# A nanobody against a Nitrososphaerota RNA methylase domain protein

An isoleucine gave this site its character, offering both a hydrophobic side chain and a stretch of strand backbone for hydrogen bonding. It belonged to the target, a ribosomal RNA adenine methylase transferase N-terminal domain-containing protein from Nitrososphaerota. All structures and outcomes here were computed by a structure prediction model, without experimental checks.

Target sequence: MLVDRRVLGKIIKAASIGKNETVLEAGTGQGILTEELCKAAKSVISYEVDTKLFGQAQERLQFQNLKLVNTDLFRTRNERFDIFVSNLPYSRSRDAFEWLAMQKFDRAIVMVQEEFADKLAAKPGDKNYRAISALASSCFVIEKLFKVGRESFEPQPKIESVVARVIAINAVAKETIMMLNLLFSKRNKKATTVASKAGLKADFGTKRIDQLLPADLIKMAESISDVHSIR

Starting nanobody: QVQLQESGGGLVQAGGSLRLSCAASGTISGIRQMGWYRQAPGKEREFVATILLGGSAYYADSVKGRFTISRDNAKNTVYLQMNSLKPEDTAVYYCAVRDYSSPFVSYWGQGTQVTVSS

The two are predicted to dock like this:
């Protein structure tokens, strides 16, 4: 749980919220960040999956511009927003980035562990190069803003965190993300062989799936999805 | 290492135009994306525009229709044509570059000042 008010202040400043902008918050939690968002934005939509936390937040947070929603945001597709802010357990970072890859938005302010940021930055051939690495490289431009020390949390995590600004430059269909994840389940296989078995005519030489450029992986995933979606 | 050198900033009256340039040098073989950010005094740095190696360009809403980003891959140079300039466009403009596989901005220029007088 982020407890450092200096960090909360930096997050709000980094979001650069305008009075005509709608903010979508993933993870209401105790509502500390939610309150600050409501003071700055035109409107705030905040999602909390935990029914107990949702009920507590609903009783405490009395803002006319606030909509609280008791469901998993990443199972929805119908929200319109300008700014995304996450306040989630680090285990949800992949879900957040996959969901954002399907959305249209102006900017996102996210906090992730440094290990997850390293995974997003991983290059073809790296041991931590994964589907999320290829997806993020294809869909986003990310600016690291500042690090957050472990002492800013209660309980303290083992690893430091980074706050980043995310700009969307592309959006992909859910089917493309699912196929990309399936391709990486075969990360050590020759990419040409995987493509051939999926009915796609492509030649990647001797490269394994985990050696392909992000753009090639997205194109491959889209091509396979198109071939199979017709049937 | 990649070095970025911006040029083309200056003082211009509202409604005027400027063209910014940013030349990349050094170990540039992996550059996929070049772009521009800006920072006004007392404000957070904000995204302006970016262009991919293949020519696809993306703009912040505040500059759409007024600014055009382009690149010359042979010279490893990105350009920002800024038309219909407004006083709120006053800022230091930074060139930004990321490599072929990472979503993160990897290198920043030193910045060039643009001042738009009313």
């Amino acid at each position: 749980m982020l407890v450092d008010r200096r960090v909360l202040g930096k997050i709000i400043k980094a979001a650069s919220i305008g009075k005509n902008e709608t903010v979508l918050e993933a993870g209401t939690g105790q509502g500390i960040l939610t309150e600050e968002l409501c003071k700055a934005a035109k409107s705030v939509i905040s999602y909390e999956v935990d029914t107990k936390l949702f009920g507590q937040a609903q009783e405490r947070l009395q803002f006319q511009n606030l909509k609280l929603v008791n469901t998993d945001l990443f199972r929805t597709r119908n929200e319109r927003f300008d700014i995304f802010v996450s306040n989630l357990p680090y285990s949800r970072s992949r879900d957040a980035f996959e969901w954002l890859a399907m959305q249209k938005f102006d900017r996102a302010i996210v906090m992730v562990q440094e290990e997850f940021a390293d995974k997003l930055a991983a290059k073809p051939g790296d041991k931590n190069y994964r589907a999320i690495s290829a997806l993020a490289s294809s869909c986003f431009v990310i600016e690291k803003l500042f690090k957050v020390g472990r002492e800013s949390f209660e309980p303290q995590p083992k690893i430091e965190s980074v706050v980043a600004r995310v700009i969307a430059i592309n959006a992909v269909a859910k089917e493309t993300i699912m196929m990309l994840n399936l391709l990486f389940s075969k990360r050590n296989k020759k990419a040409t062989t995987v493509a051939s078995k999926a009915g796609l005519k492509a030649d990647f030489g001797t490269k394994r799936i985990d050696q392909l450029l992000p753009a090639d992986l997205i194109k491959m995933a889209e091509s396979i999805s198109d071939v199979h979606s017709i049937r | 290492q990649v070095q970025l050198q911006e040029s083309g900033g200056g003082l211009v009256q509202a409604g005027g135009s400027l063209r910014l340039s940013c030349a990349a040098s050094g170990t540039i073989s992996g550059i996929r994306q070049m772009g521009w950010y800006r920072q006004a005094p007392g404000k957070e740095r904000e995204f302006v525009a970016t262009i991919l190696l293949g020519g696809s360009a993306y703009y912040a809403d505040s500059v759409k229709g007024r600014f055009t980003i382009s690149r010359d891959n042979a010279k490893n140079t990105v350009y920002l044509q800024m038309n219909s300039l407004k006083p709120e466009d006053t800022a230091v403009y930074y060139c930004a570059v990321r490599d072929y596989s990472s979503p993160f901005v990897s290198y920043w220029g030193q910045g060039t000042q643009v001042t738009v007088s009313s």

Numbering is sequential along each chain and follows no antibody scheme. In the starting model, that isoleucine, target Ile142, formed backbone hydrogen bonds with Pro103 and Val105 of the binder's CDR3, while binder Phe104 lay between it and a neighbouring helix. The nanobody framework added salt bridges, from Glu44 to target Lys13 and from Arg45 to target Glu143. Each design was made from, and compared with, the best so far, called the parent sequence.

## CDR1, CDR2 and the CDR3 contact with the strand

S29F+L53V improved predicted binding and became the parent sequence. Neither binder position, 29 in CDR1 or 53 in CDR2, held a persistent contact with the target before or after. The contacts therefore left the gain unexplained, and neither replacement could be credited alone.

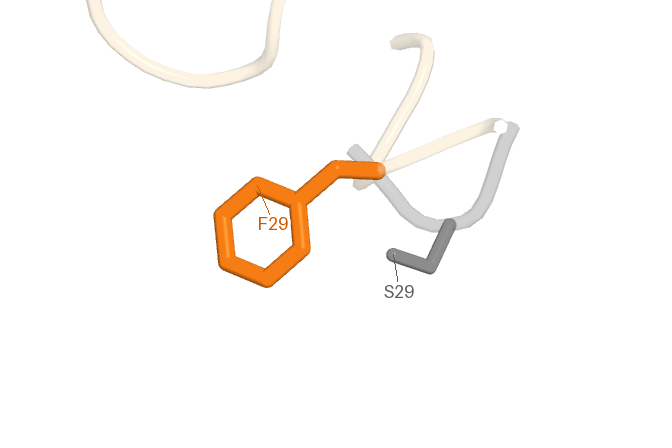
S29F, with the old side chain in gray and the new in orange; target residues, blue in other close-ups, are too distant to appear. Each close-up shows one of several predicted models, with close polar atoms joined by dashes; the text follows the consensus of the predictions, so the two can differ.

With L52V+P103V, predicted affinity fell sharply. Binder Leu52 had only grazed target Ile169, whereas Pro103 had nestled among target Leu120, Ala136, Ser137 and Ile142. The variant could not be placed reliably. Losing the proline seemed the likelier cause, although this pair could not establish that.

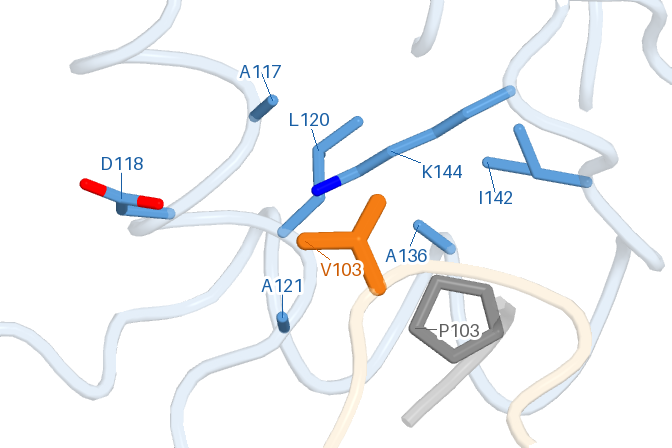
P103V laid onto the earlier pose, near target Leu120, Ala136 and Ile142.

F104T was predicted to be severely damaging. The binder's phenyl ring had spanned target Ala117, Leu120 and Ala121 on the helix and Ile142 and Lys144 on the strand. Threonine, short and partly polar, probably could not cover that surface, and no dependable binding mode emerged.

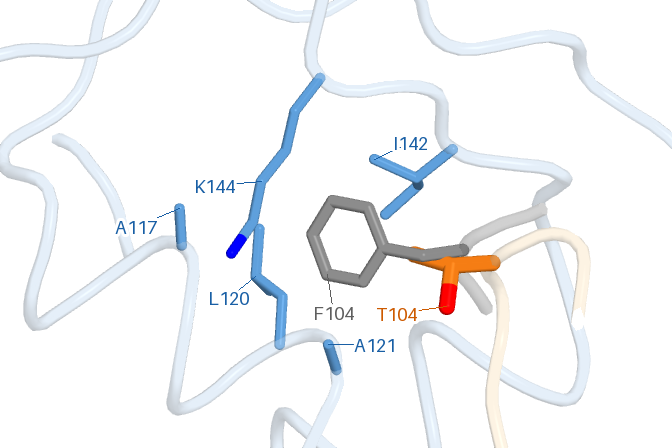
F104T with target Ala117, Leu120, Ala121, Ile142 and Lys144.

G54D, in CDR2, was expected to enhance affinity and was carried forward with S29F+L53V. Neither glycine nor aspartate engaged the target consistently, but binder Gln33 now rested against target Val141. Aspartate restricts the backbone more than glycine and adds a charge, so an indirect effect on the loops was plausible.

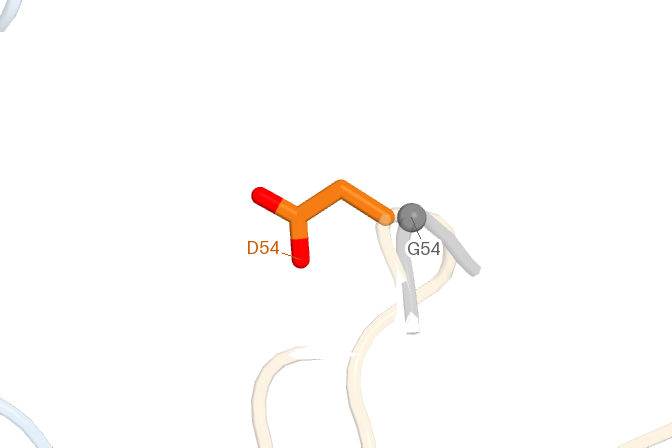
G54D, with no target residue near enough to be drawn.

## The margins of the interface

R32Y+D99N left predicted binding essentially unchanged, and the parent sequence was kept. Binder Arg32 in CDR1 had brushed target Ala215, and Asp99 in CDR3 had by now only a marginal contact with target Lys123, its original salt-bridge partner. Both contacts disappeared, suggesting that these charges together had contributed little.

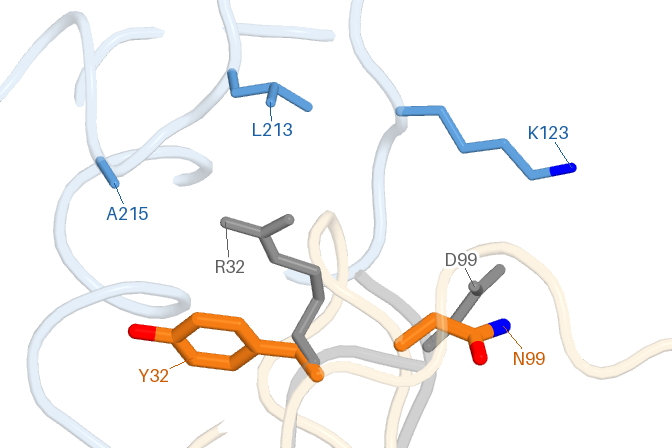
R32Y+D99N beside target Lys123, Leu213 and Ala215.

Y58F+S102T ranked lower than the parent sequence. The CDR2 ring still leaned on target Ile169 without its hydroxyl, while binder residue 102 exchanged packing against target Ala121 for a backbone hydrogen bond to Ser137. Elsewhere, binder Glu44 lost a salt bridge to target Arg165, acquired since the start, and binder Tyr100 left target Pro124. Framework Tyr37 met target Glu143, and framework Asp61 settled against target Asp106 and near Asp82, a potentially repulsive arrangement. Neither replacement could be singled out.

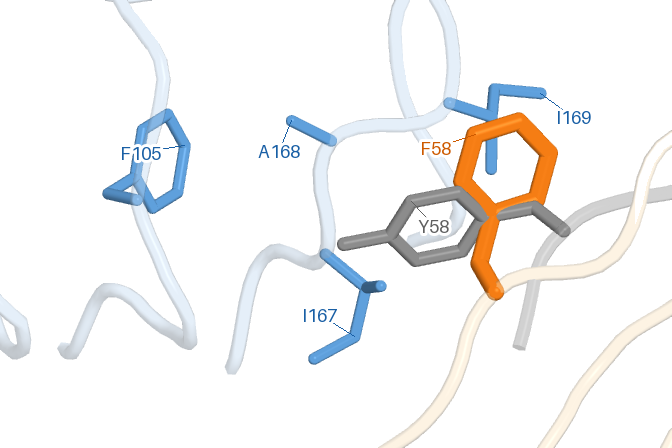
Y58F near target Phe105, Ile167, Ala168 and Ile169.

## CDR3 between helix and strand

Predicted affinity dropped steeply with S102W. The binder's small serine had sat against target Ala121, and with tryptophan the nanobody found no convincing placement. There was probably too little room beside the helix for an indole.

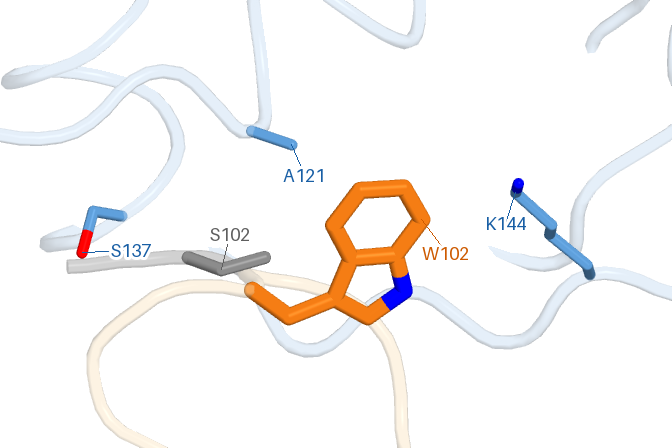
S102W with target Ala121, Ser137 and Lys144.

F104H ranked far lower. The nanobody adopted a different pose, in which His104 lay against target Arg80 and hydrogen bonded to the backbone of target Lys104. Histidine retained a flat ring, but a smaller, more polar one, apparently a poor match for the nonpolar patch around target Leu120 and Ile142.

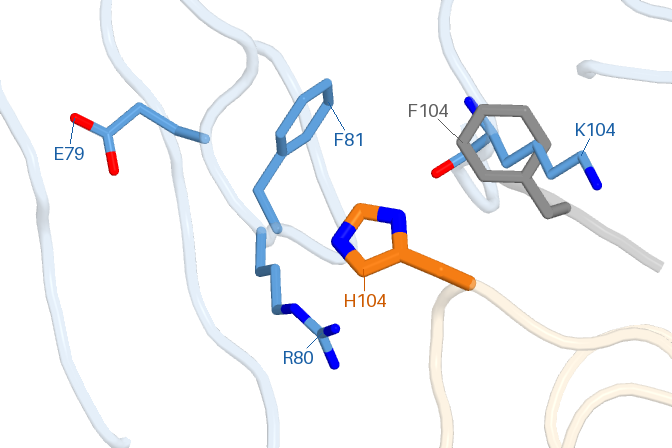
F104H, with the old binder laid onto the new pose, near target Glu79, Arg80, Phe81 and Lys104.

P103V alone was expected to reduce affinity greatly. The pose shifted, and valine kept neither the proline's packing nor its backbone bond to target Ile142. Binder Gln33 left target Val141 and binder Glu44 stopped packing against target Lys13 and Ala14, although framework Phe47 reached target Ile169. Since valine is similar in size and also hydrophobic, proline's ring shape and constrained backbone were probably what mattered.

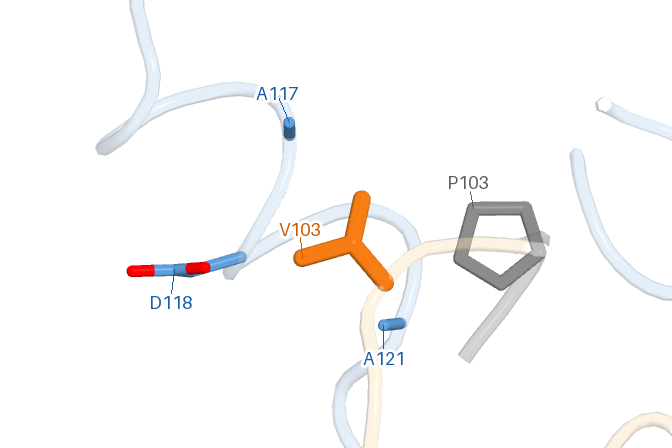
P103V, with the old binder laid onto the new pose, beside target Ala117, Asp118 and Ala121.

## CDR1 beside the contact surface

F29Y strongly reduced predicted binding. Neither ring made lasting contact with the target, and the only contact lost was the salt bridge from binder Glu44 to target Arg165. That hardly explained so large an effect from an added hydroxyl.

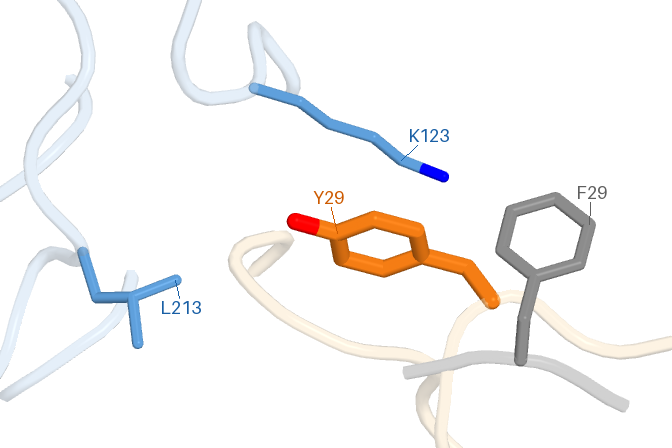
F29Y with target Lys123 and Leu213.

## The strand edge and the CDR2 flank

The V105W design ranked far below the parent sequence. Binder Val105 had paired through its backbone with target Ile142, and with tryptophan the position of the nanobody became uncertain. The same backbone groups remained available, so the bulky side chain presumably hindered their approach to the strand.

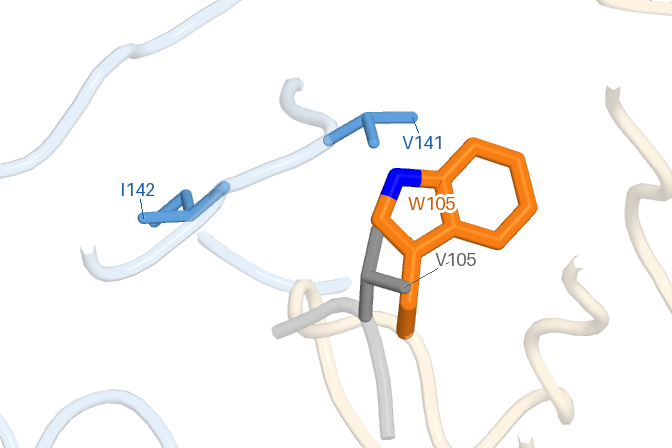
V105W alongside target Val141 and Ile142.

P103F was predicted to be highly damaging. The nanobody moved to another pose, where Phe103 had no stable partner and the proline's contacts, including the bond to target Ile142, were gone. As with valine, hydrophobicity seemed no substitute for proline's geometry.

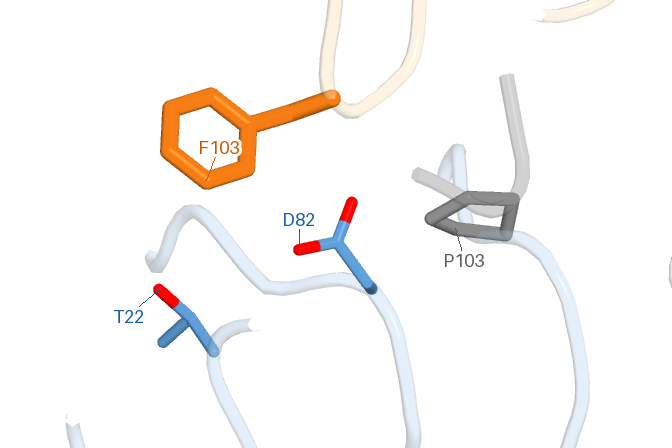
P103F, with the old binder laid onto the new pose, near target Thr22 and Asp82.

For L52F+S102E, predicted affinity fell a long way. The parent's light touch from Leu52 to target Ile169 and its packing of Ser102 against target Ala121 gave way to a complex too uncertain to interpret. A long, charged glutamate may have fitted poorly beside the helix, but the larger CDR2 residue could also have contributed.

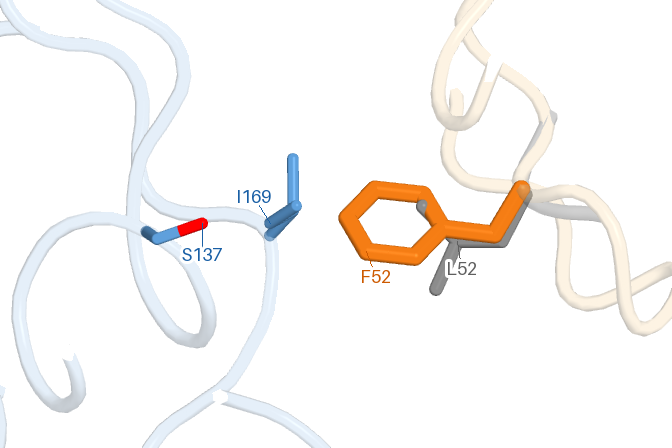
L52F laid onto the earlier pose, with target Ser137 and Ile169.

Y58H+R98Q was expected to reduce affinity. Binder His58 maintained contact with target Ile169, but Gln98 in CDR3 lost the arginine's hydrogen bond to the backbone of target Ser137 and only skimmed target Phe140 and Val141. Binder Arg32 bonded to that backbone instead, while binder Gln33 and Glu44 lost their links to target Val141 and Arg165, respectively. Glutamine may have lacked the reach, though the two replacements were not separated.

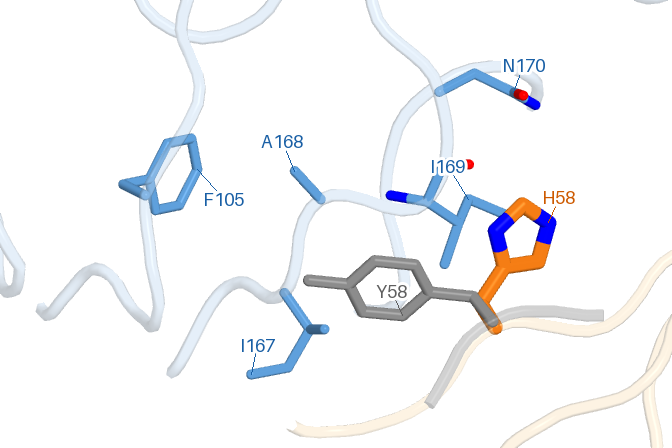
Y58H among target Phe105, Ile167, Ile169 and Asn170.

## Along CDR3 and its neighbours

Predicted binding was greatly reduced by S102A+F104Y. Binder Ala102 still touched target Ala121, and Tyr104 preserved the ring's packing while adding a hydrogen bond to the backbone of target Ala117. Binder Arg32 gained a bond to the backbone of target Ser137, but binder Gln33 and Tyr100 parted from target Val141 and Pro124. These modest changes did not account for the size of the fall. Burying a hydroxyl at 104 may have been costly, as may removing one at 102.

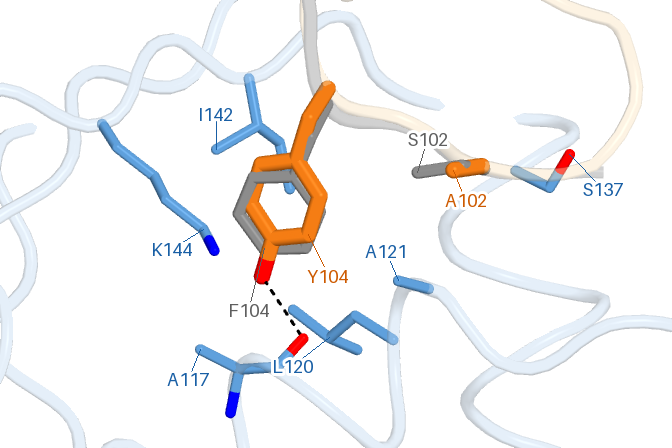
S102A+F104Y with target Ala117, Leu120, Ala121, Ser137 and Ile142.

L52M+V105I was predicted to be tolerated, ranking about level with the parent sequence, which was retained. Binder Met52 lay more fully against target Ile169. Ile105 kept the backbone bond to target Ile142 and added packing against target Val141 and Glu143. Unlike tryptophan, isoleucine shares valine's strand-favoring β-branched shape, which probably preserved the pairing, but the extra contacts brought no evident gain.

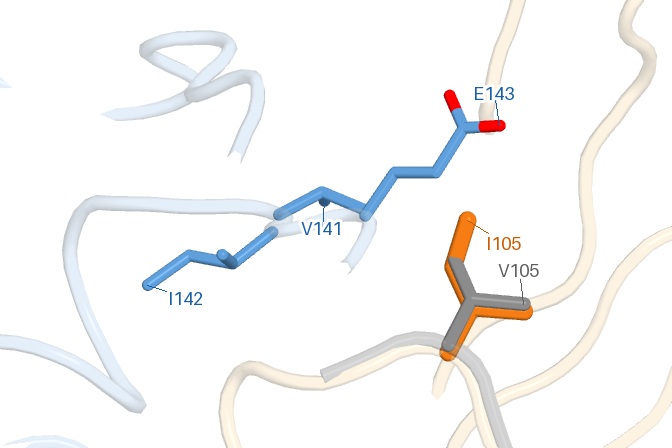
V105I against target Val141, Ile142 and Glu143.

With Y100N, predicted affinity stayed about the same, and the replacement was not adopted. The binder's tyrosine had rested on target Pro124 and Leu213, whereas asparagine made only glancing contact with target Ser137, Leu213 and Pro214. Aromatic packing at this edge thus appeared dispensable.

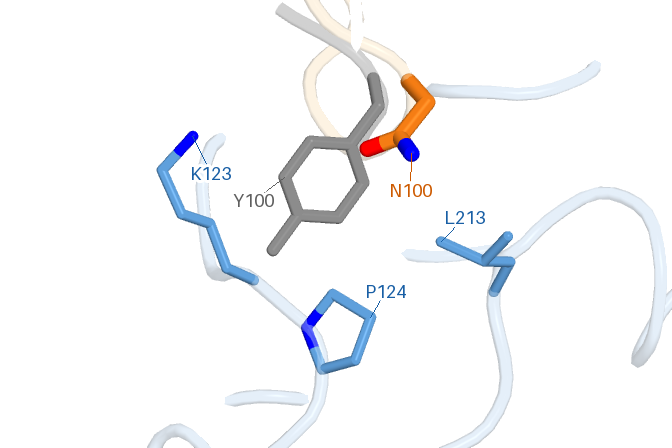
Y100N near target Lys123, Pro124 and Leu213.

## The whole interface

The best design was S29F+L53V+G54D, which ranked far higher than the starting nanobody and had a confidently predicted interface. None of its replacements contacted the target steadily, so their predicted benefit was presumably indirect.

Final sequence: QVQLQESGGGLVQAGGSLRLSCAASGTIFGIRQMGWYRQAPGKEREFVATILVDGSAYYADSVKGRFTISRDNAKNTVYLQMNSLKPEDTAVYYCAVRDYSSPFVSYWGQGTQVTVSS

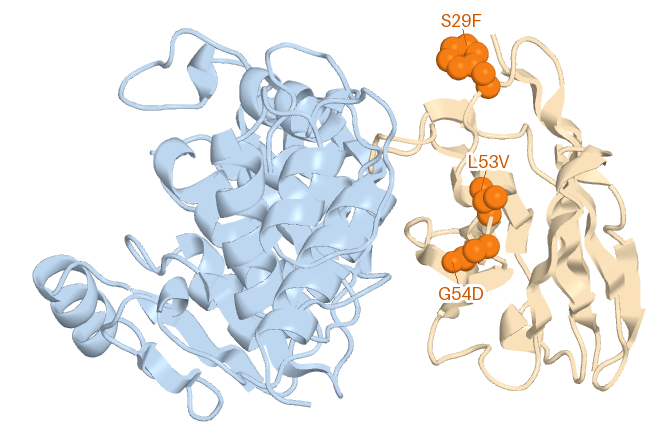
The final complex, with the target in pale blue, the binder in pale orange and the side chains that differ from the start as orange spheres.

The predictions favored a CDR3 that paired its backbone with target Ile142 and covered the nonpolar surface between that strand and the helix bearing target Leu120. In the binder, this meant proline at 103, phenylalanine at 104 and a β-branched valine or isoleucine at 105. Small serine was the safest choice at 102, although only tryptophan was tested there alone.

Around that core, the favored model had binder Arg98 reaching the backbone of target Ser137, binder Tyr58 on target Ile169 and binder Gln33 on target Val141. Framework Glu44 and Arg45, never varied, complemented the charges of target Lys13, Arg165 and Glu143. Away from direct contact, the predictions preferred binder Phe29, Val53 and Asp54, and they allowed some latitude at 32, 99 and 100.

They argued against tryptophan at binder position 102 or 105, smaller polar residues at 104, loss of the proline at 103, and tyrosine at 29. Added contacts alone did not ensure higher predicted affinity, and every design that displaced or unsettled the pose ranked far lower.